# Side-chain requirements of a minibinder against a DUF1330 protein

The starting design is a 91-residue minibinder that rests its third and fourth helices against a DUF1330 domain-containing protein from Pseudomonadota. All structures and outcomes described here are computed predictions, plausible but untested by experiment.

Target sequence: MKGYLVLDFSITDFNVFKEYIEKIPQFIHQHGGKYIVQGVVPETMEGDWSPERLVILEFPSPEKAKAFLKDPDAQPLFAIRHDSTKSQLILLKDATRALQYYRDQPVT

Starting design: LSEEAVRMIVRDVGKDGLLQAIIRAVEEAEQLIRRGPRFLDAAEKIVNALDEIVSKALERGGLRREVEDKLLDLFNRLQAAKLKISEARNQ

The predicted pose of the binder on its target:
């Protein structure tokens, strides 16, 4: 059962943000994570949700995603992101059940 | 790349296909990584040079939103490429 972190963010200070984005991938990897979506500007298809940039990280489990977020060595980097972006972060813990419902649906 | 060449490229990154050339160079580096261990040194040289160019362009600022957005994408891909190179060398 995979765990997914979804980050919606806008950069307010690239010079501060740069350290975060350069160093955070090693911590993502240390917890078995990988980028699925790497800071892409999404196109809004319906409604008024309009994220500026989206990151999706896949982890082997929700527990690995939480361990990444709680890693004491990564906390200074998370503080850098908080100081240099406006961002919101969610965890999808049971994505397999939701994906099962949509996997067999035709896309029109 | 010399420091002077980097400054000139950074100055002009939003102009006349230079961004497209940088995009193609990132794609080339990503391809070299996929091709195997004998290409990792070449890939790393390209990645490090592009990382410097992309980072300095973003640090300088004053970019159209479209150009900035693409450079941020490329910056993220270059950081991922560095990690892949390191992982491949530890295999």
């Amino acid at each position: 059962m995979k765990g997914y972190l979804v980050l919606d963010f806008s950069i307010t200070d690239f010079n501060v943000f740069k350290e975060y984005i350069e160093k955070i991938p090693q911590f993502i990897h240390q917890h078995g994570g990988k980028y699925i979506v790497q800071g892409v500007v999404p196109e809004t298809m319906e409604g008024d949700w309009s994220p500026e940039r989206l990151v999706i990280l896949e982890f082997p489990s929700p527990e690995k995603a939480k361990a990444f977020l709680k890693d004491p060595d990564a906390q200074p980097l998370f503080a850098i992101r908080h100081d240099s972006t406006k961002s919101q972060l969610i965890l999808l813990k049971d994505a397999t059940r939701a994906l099962q419902y949509y996997r067999d649906q035709p896309v029109t | 790349l010399s420091e002077e060449a980097v400054r000139m490229i950074v100055r002009d990154v939003g102009k006349d296909g230079l961004l497209q050339a940088i995009i193609r160079a990132v794609e080339e580096a990503e391809q070299l990584i996929r091709r195997g261990p004998r290409f990792l040194d070449a890939a790393e040289k390209i990645v490090n040079a592009l990382d410097e160019i992309v980072s300095k362009a973003l640090e300088r600022g004053g970019l159209r939103r479209e150009v900035e957005d693409k450079l941020l994408d490329l910056f993220n891909r270059l950081q991922a490429a560095k990690l892949k190179i390191s992982e491949a060398r530890n295999q």

Helix 3 of the binder meets a helical stretch of the target at Phe14, Asn15 and Lys18. Helix 4 spans more of the target, from Ile11, Val41 and Arg53 in its strands and an adjoining loop to the helical residues Ile21, Glu22 and Pro25. Each trial makes two mutations in the working design, the best binder so far, so an outcome belongs to the pair.

## Position 75 and its surroundings

Trial 1 changes glutamate 68 to lysine and phenylalanine 75 to tyrosine. Glu68 only grazes the target's Arg53, while Phe75 lies against its Lys18, Ile21 and Glu22. By the score, the variant is level with the working design and is set aside. Lys68 finds no lasting partner, Tyr75 meets target Phe14 and Ile21, and the binder's Ser55 leaves target Lys18. The ring appears to exchange one set of contacts for a comparable one.

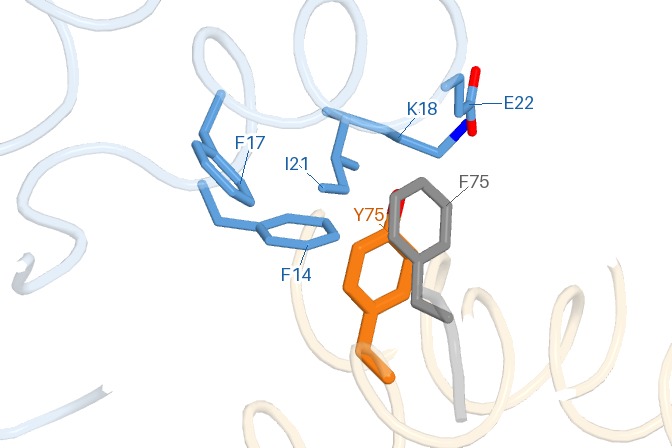
Phenylalanine 75 to tyrosine, with the old side chain gray, the new one orange, and target Phe14, Phe17, Lys18, Ile21 and Glu22 blue. Each close-up shows one of several predicted models, with close polar atoms joined by dashes; the discussion ignores those that don't recur across predictions.

Trial 2 pairs phenylalanine 75 to tyrosine with serine 55 to valine, replacing a residue that touches target Lys18. The score is essentially unchanged. Val55 rests on the target's Phe14, Tyr75 reaches its Phe14, Phe17 and Ile21, and the binder's Asp51 is no longer near target Glu22. The added nonpolar packing may merely offset the contacts given up.

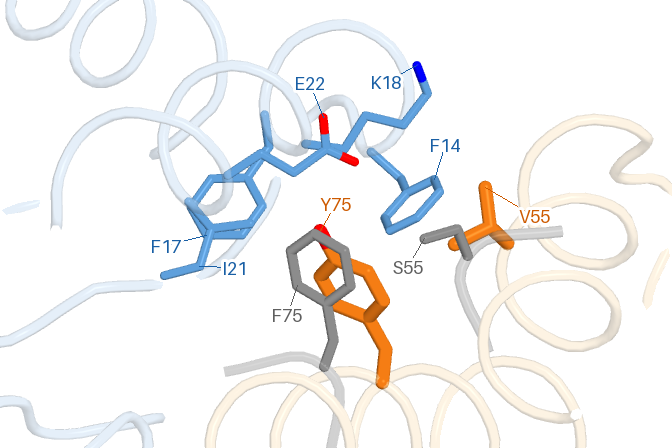
Phenylalanine 75 to tyrosine and serine 55 to valine, beside target Phe14, Phe17, Lys18 and Ile21.

In trial 3, the mutations are aspartate 51 to serine and asparagine 76 to threonine. Asp51 sits near the like charge of target Glu22, and Asn76 touches target Ile21. The result is neither superior nor inferior. Ser51 has no stable contact, and Thr76 lies against target Gln38 instead. Either the repulsion costs little, or its relief is cancelled by the change at position 76.

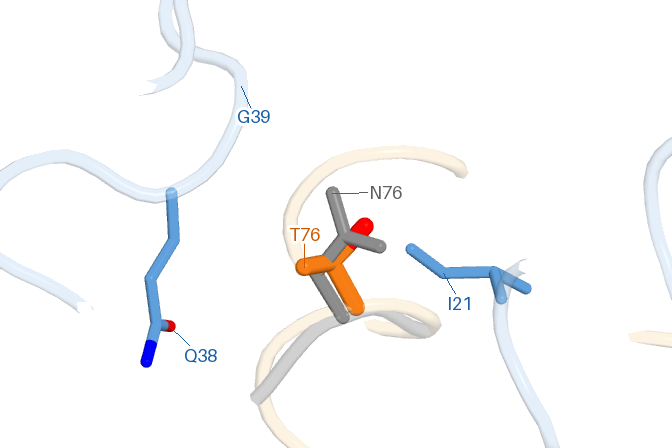
Asparagine 76 to threonine, with target Ile21, Gln38 and Gly39.

Trial 4 combines aspartate 69 to methionine with phenylalanine 75 to tyrosine. Asp69 touches target Val41 and holds target Arg53 through a salt bridge and a backbone hydrogen bond. The variant scores about the same as the working design. Met69 keeps the hydrogen bond and leans on target Glu52, while the binder's Tyr75 and Ser55 behave as in trial 1. The salt bridge therefore seems dispensable in this setting.

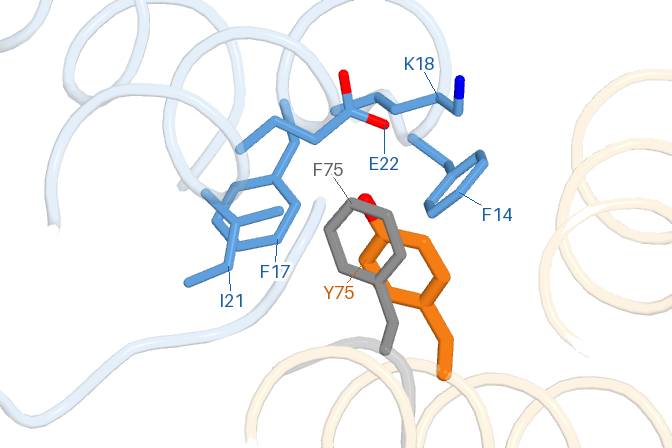
Phenylalanine 75 to tyrosine, among target Phe14, Phe17, Lys18, Ile21 and Glu22.

## The patches around target Phe14 and Pro25

Trial 5 changes glutamate 59 to tyrosine and leucine 83 to serine. Glu59 contacts the target's Phe14 and Asn15, and Leu83 covers its Pro25. This pair is greatly inferior by the score. The binder can no longer be placed reliably, so its new contacts are unknown. A bulky ring at one end of the interface and lost nonpolar cover at the other could each contribute.

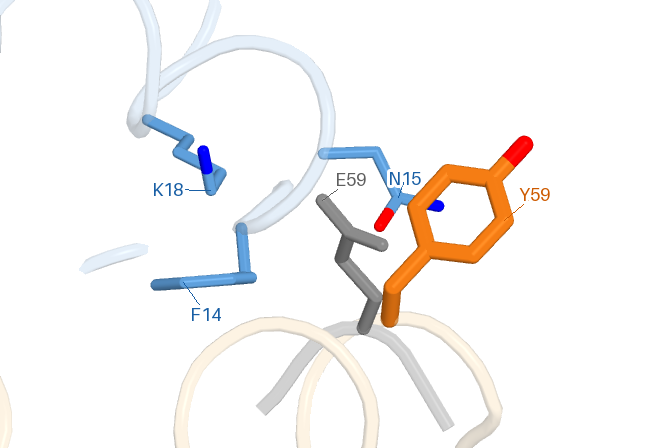
Glutamate 59 to tyrosine, near target Phe14, Asn15 and Lys18.

Trial 6 mutates leucine 58 to aspartate and aspartate 69 to glutamate, altering partners of target Phe14 and Arg53 respectively. By the score it is far inferior, and its position on the target is uncertain. Because position 69 accepts methionine, suspicion falls mainly on Asp58, which would put a charge against an aromatic ring, although neither mutation is tested alone.

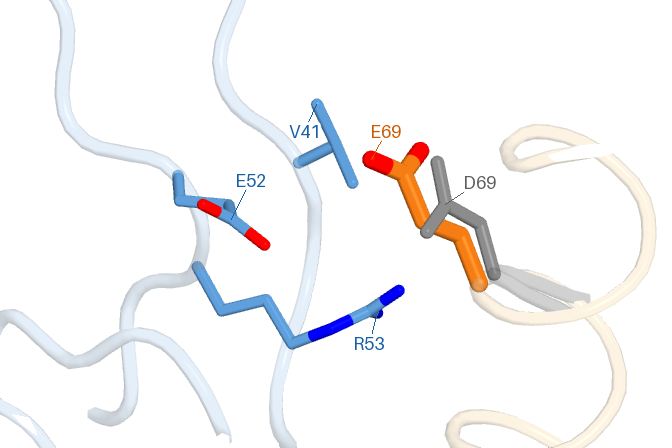
Aspartate 69 to glutamate, superposed on the earlier design's pose, with target Val41, Glu52 and Arg53.

Trial 7 alters two neighbours that both touch target Phe14: leucine 58 to tyrosine and glutamate 59 to aspartate. The variant is inferior, with no dependable model of the complex. Tyrosine may be too large for the leucine's space, and aspartate may be too short to pack as glutamate does.

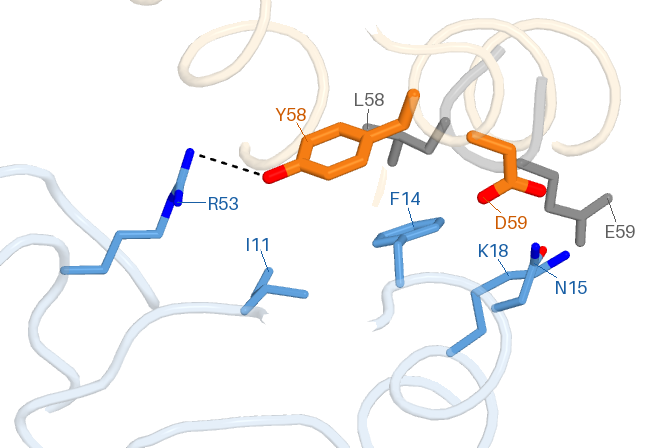
Leucine 58 to tyrosine and glutamate 59 to aspartate, with target Ile11, Phe14, Asn15, Lys18 and Arg53.

In trial 8, glutamine 79 to phenylalanine accompanies leucine 83 to lysine. The original residues rest on target Glu22 and Pro25 respectively. The score marks the pair as inferior, and the binding geometry is unresolved. An aromatic ring facing a carboxylate and a charge facing proline are both plausible mismatches.

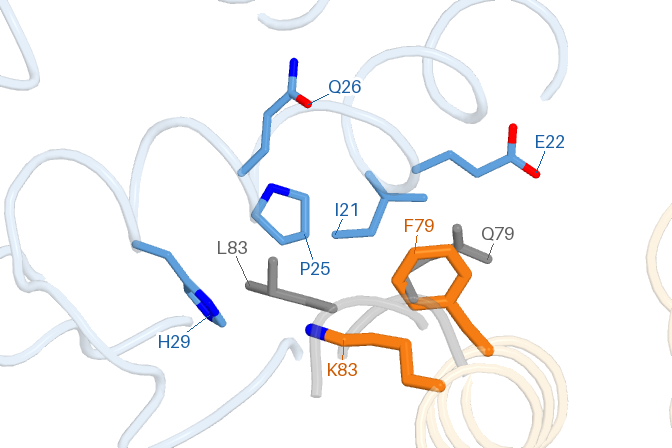
Glutamine 79 to phenylalanine and leucine 83 to lysine, along target Ile21, Glu22, Pro25, Gln26 and His29.

## The periphery and the central contacts

Trial 9 changes the binder's lysine 15 to arginine, in a loop, and alanine 57 to valine, in helix 3. Neither original residue has a lasting contact with the target. The variant is equivalent by the score. The replacements also stay clear of the target, which probably explains the lack of effect.

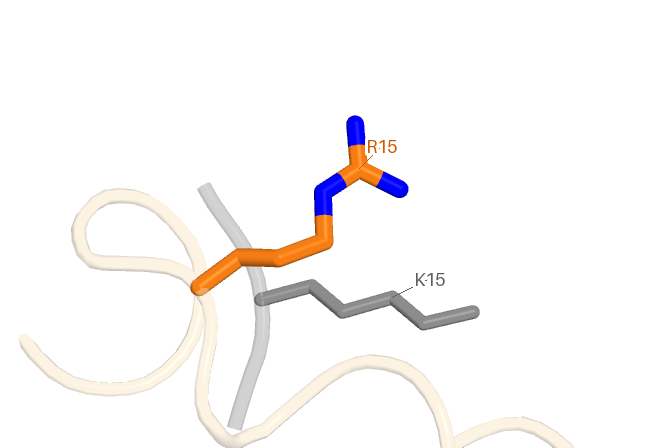
Lysine 15 to arginine, with the old binder superposed on the new pose and no target residue near enough to draw.

Trial 10 makes the mutations glutamate 59 to isoleucine and phenylalanine 75 to leucine, at positions that together touch the target's helical face from Phe14 to Glu22. It is inferior to the working design and yields no trustworthy placement. Since tyrosine is tolerated at position 75, an aromatic ring may matter there, though the loss of Glu59 could equally be responsible.

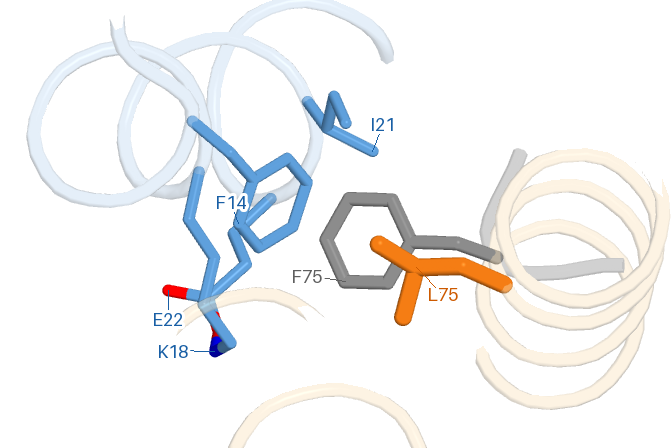
Phenylalanine 75 to leucine, beside target Phe14, Lys18, Ile21 and Glu22.

Trial 11 changes aspartate 69 to tyrosine and leucine 72 to tyrosine. Both original residues touch the target's Arg53, and Leu72 also sits against its Ile11 and Phe14. An inferior score follows, and the new contacts cannot be assigned. Two large rings a helical turn apart may crowd this region.

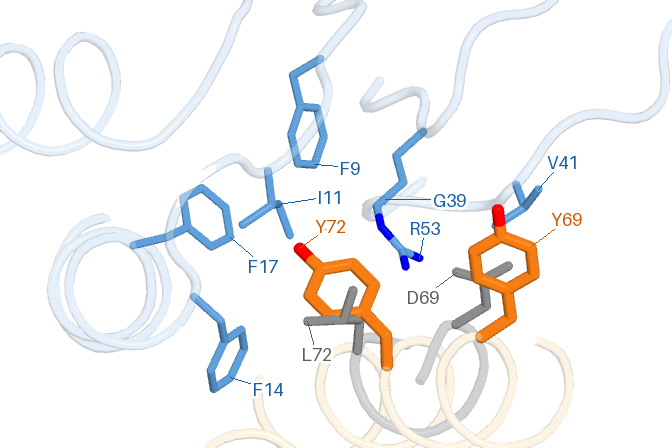
Aspartate 69 to tyrosine and leucine 72 to tyrosine, with target residues including Ile11, Phe14, Val41 and Arg53.

Trial 12 replaces two partners of target Phe14, mutating glutamate 59 to phenylalanine and leucine 72 to glutamate. The variant is inferior by a wide margin and has no well-defined bound arrangement. Burying a carboxylate beside target Ile11 and Phe14 would probably be costly, even with Arg53 nearby, and Phe59 may add to the cost.

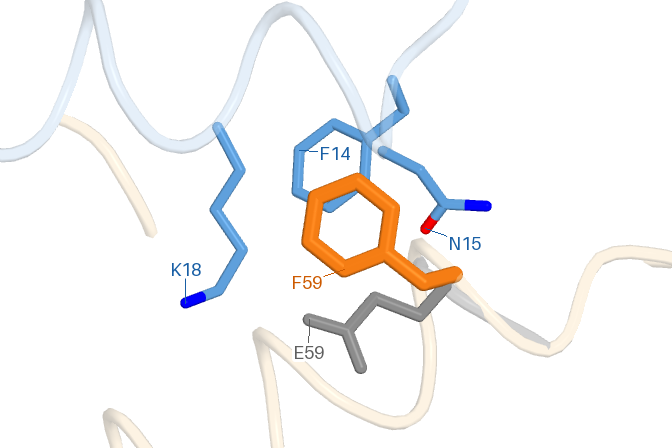
Glutamate 59 to phenylalanine, overlaid on the earlier design's pose, with target Phe14, Asn15 and Lys18.

Trial 13 changes leucine 72 to isoleucine and phenylalanine 75 to arginine, at positions that cover the target's Ile11, Phe14 and Ile21 between them. By the score, this variant is much inferior, and how it would sit is unclear. Arginine would bring positive charge near target Lys18, while isoleucine branches closer to the backbone and may fit less well than leucine.

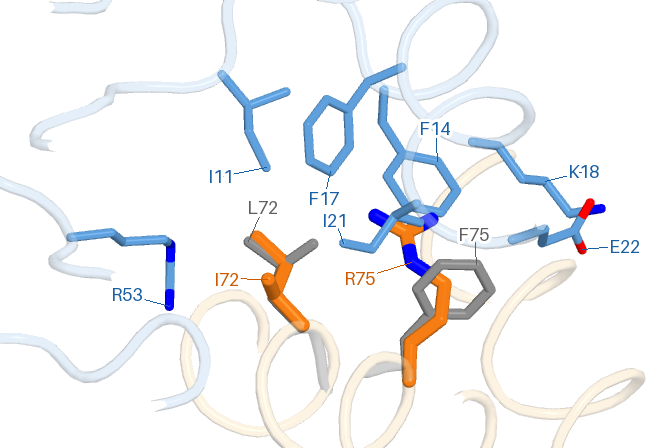
Leucine 72 to isoleucine and phenylalanine 75 to arginine, overlaid on the earlier design's pose, with target Ile11, Phe14, Lys18 and Ile21.

## Helix 4 and the target's strands

Trial 14, still made from the starting sequence, changes asparagine 76 to phenylalanine and glutamine 79 to asparagine. Asn76 touches only target Ile21, and Gln79 only target Glu22. The variant is far superior by the score and becomes the working design. Phe76 reaches between the target's helix and strands, contacting Phe9, Ile11, Phe17, Ile21, Gly39 and Arg53. Asn79 makes only glancing contacts, and the binder's Asp73 gains a salt bridge to target Arg53. Filling this largely hydrophobic pocket is the likeliest explanation, although the shorter residue at position 79 may help.

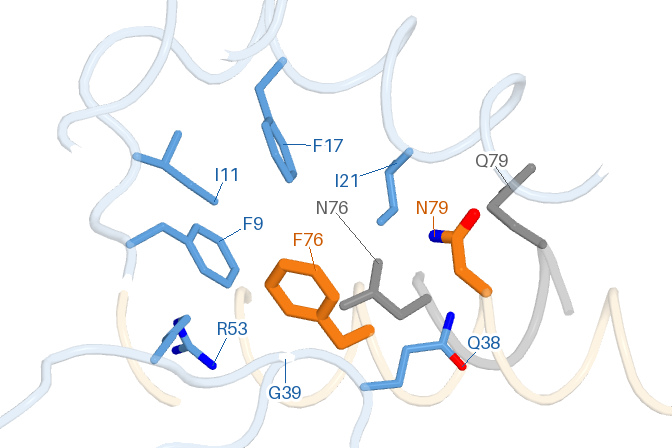
Asparagine 76 to phenylalanine and glutamine 79 to asparagine, with target Phe9, Ile11, Phe17, Ile21, Gln38, Gly39 and Arg53.

Trial 15 mutates leucine 18 to aspartate and leucine 83 to asparagine. The binder's Leu18, in helix 2, has no steady partner on the target, whereas Leu83 now covers target Pro25 and Tyr35. The pair proves inferior. Asp18 remains out of contact, and Asn83 only brushes the target's Pro25, Tyr35 and Gln38. Lost nonpolar packing would fit the earlier serine and lysine variants at position 83, but Asp18 might also disturb the binder's own fold.

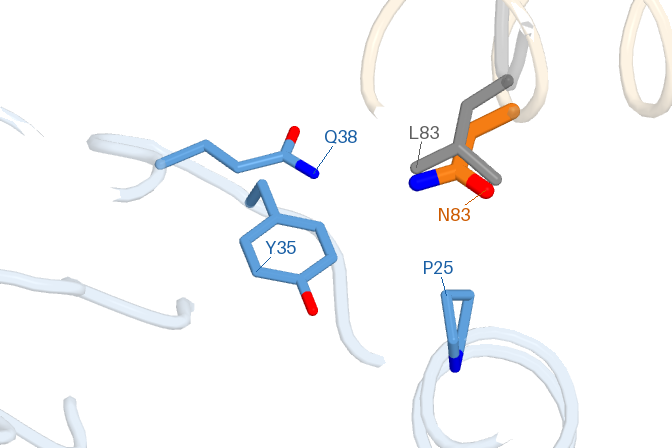
Leucine 83 to asparagine, near target Pro25, Tyr35 and Gln38.

Trial 16 changes alanine 42 to glutamate in helix 3 and leucine 63 to isoleucine in a loop, neither position being engaged with the target. The score hardly moves, and the mutations are not kept. The new side chains form no persistent target contacts either, consistent with a minor role in the interface.

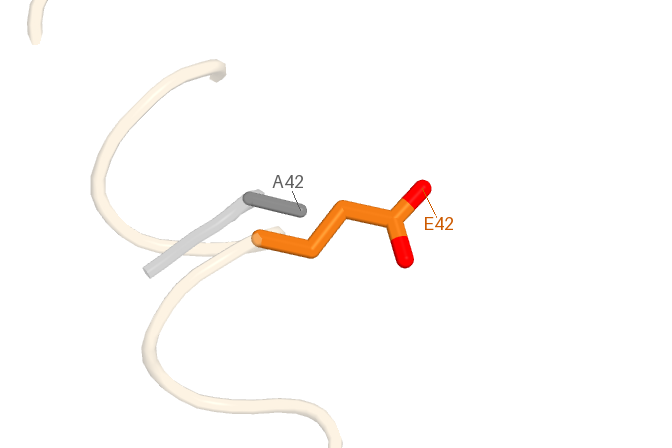
Alanine 42 to glutamate, with no target residue close enough to be shown.

In trial 17, the mutations are aspartate 73 to asparagine and phenylalanine 76 to methionine. Asp73 pairs with target Arg53, and Phe76 occupies the pocket. Superior by the score, this variant becomes the working design. Asn73 hydrogen-bonds to the backbone of target Gln38, and Met76 lies against the target's Ile21, Gln38, Gly39 and Val55. Flexible methionine may suit the strand side of the pocket, while the asparagine amide can donate a hydrogen bond that aspartate cannot.

Changes elsewhere may also count. The binder's Glu59 leaves target Asn15 and forms a salt bridge with target Lys18, and Asp69 regains target Val41. Against this, the binder's Ser55 and Leu83 lose target Lys18 and Tyr35 respectively, and its Arg65 approaches the like charge of target Arg53.

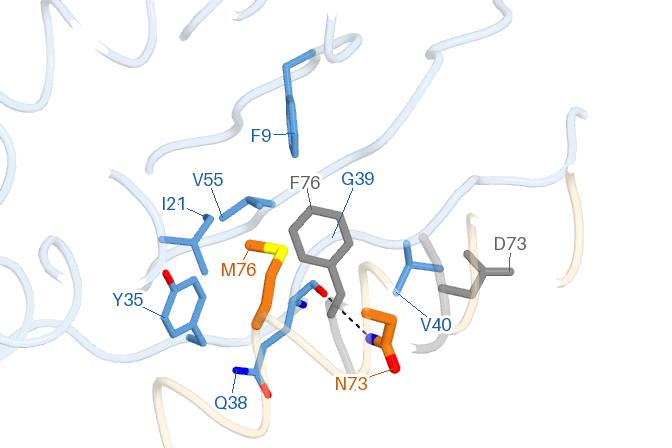
Aspartate 73 to asparagine and phenylalanine 76 to methionine, with target residues including Ile21, Gln38, Gly39 and Val55.

Trial 18 changes aspartate 69 to glutamine and phenylalanine 75 to tyrosine. Asp69 touches target Val41 and pairs with target Arg53, while Phe75 contacts the target's Phe14, Lys18, Ile21 and Glu22. The variant is inferior by the score. Gln69 only skims target Glu52 and Arg53, whereas Tyr75 keeps target Phe14 and Ile21 and hydrogen-bonds to Glu22. The binder's Arg65 loses a salt bridge to target Glu52, and Leu72 leaves target Ile11. New contacts, including a hydrogen bond from Asn73 to target Arg53, apparently do not compensate. Trial 4 tolerates both Tyr75 and an uncharged residue at position 69, so the cost may be specific to glutamine or to the rearranged interface.

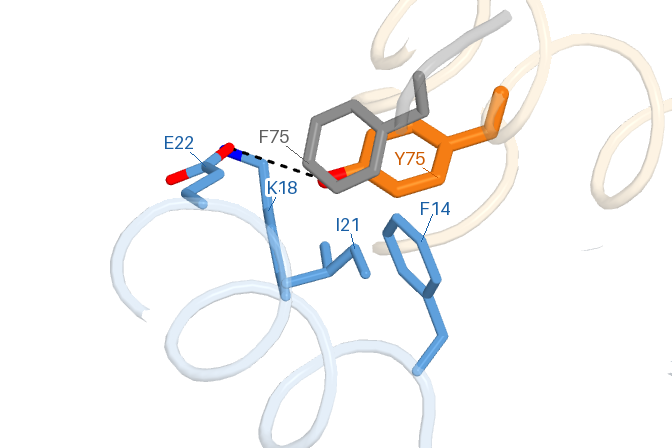
Phenylalanine 75 to tyrosine, with target Phe14, Lys18, Ile21 and Glu22.

## The interface as a whole

The best design comes from trial 17. It is far superior to the start by the score, and its interface is predicted with confidence. Its net mutations are aspartate 73 to asparagine, asparagine 76 to methionine and glutamine 79 to asparagine.

Final design: LSEEAVRMIVRDVGKDGLLQAIIRAVEEAEQLIRRGPRFLDAAEKIVNALDEIVSKALERGGLRREVEDKLLNLFMRLNAAKLKISEARNQ

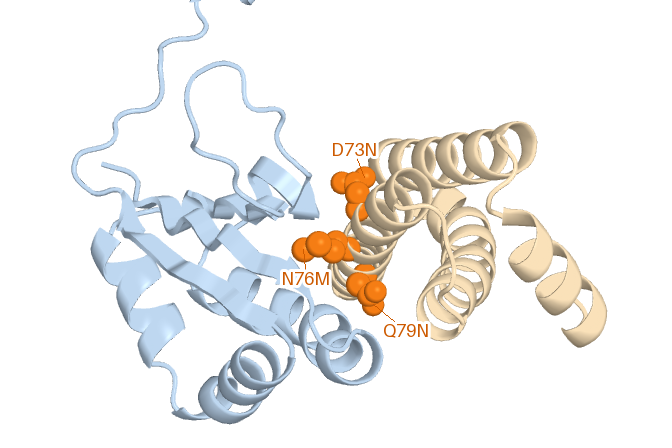
The final complex, with the target pale blue, the binder pale orange and the side chains that differ from the start as orange spheres.

The predictions favor a large hydrophobic side chain at binder position 76, directed between the target's Ile21 and its strands. Both improvements involve this position, and methionine together with Asn73, which bonds to the target's Gln38 backbone, fares best. Around it they favor leucines at 58 and 72 against target Phe14, phenylalanine at 75 over target Ile21, and leucine at 83 on target Pro25, with a compact asparagine at 79. At the polar margin, the preferred model pairs the binder's Glu59, Arg65 and Asp69 with the target's Lys18, Glu52 and Arg53 respectively.

Because the mutations come in pairs, what to avoid is less certain. The predictions disfavor variants that put charge at positions 58, 72 or 75, tyrosine at 58 or 72, or a polar residue at 83, as well as every tested replacement of Glu59. Tyrosine at 75 brings no gain in any pairing, and neither do pairs of mutations lying wholly outside the contact surface.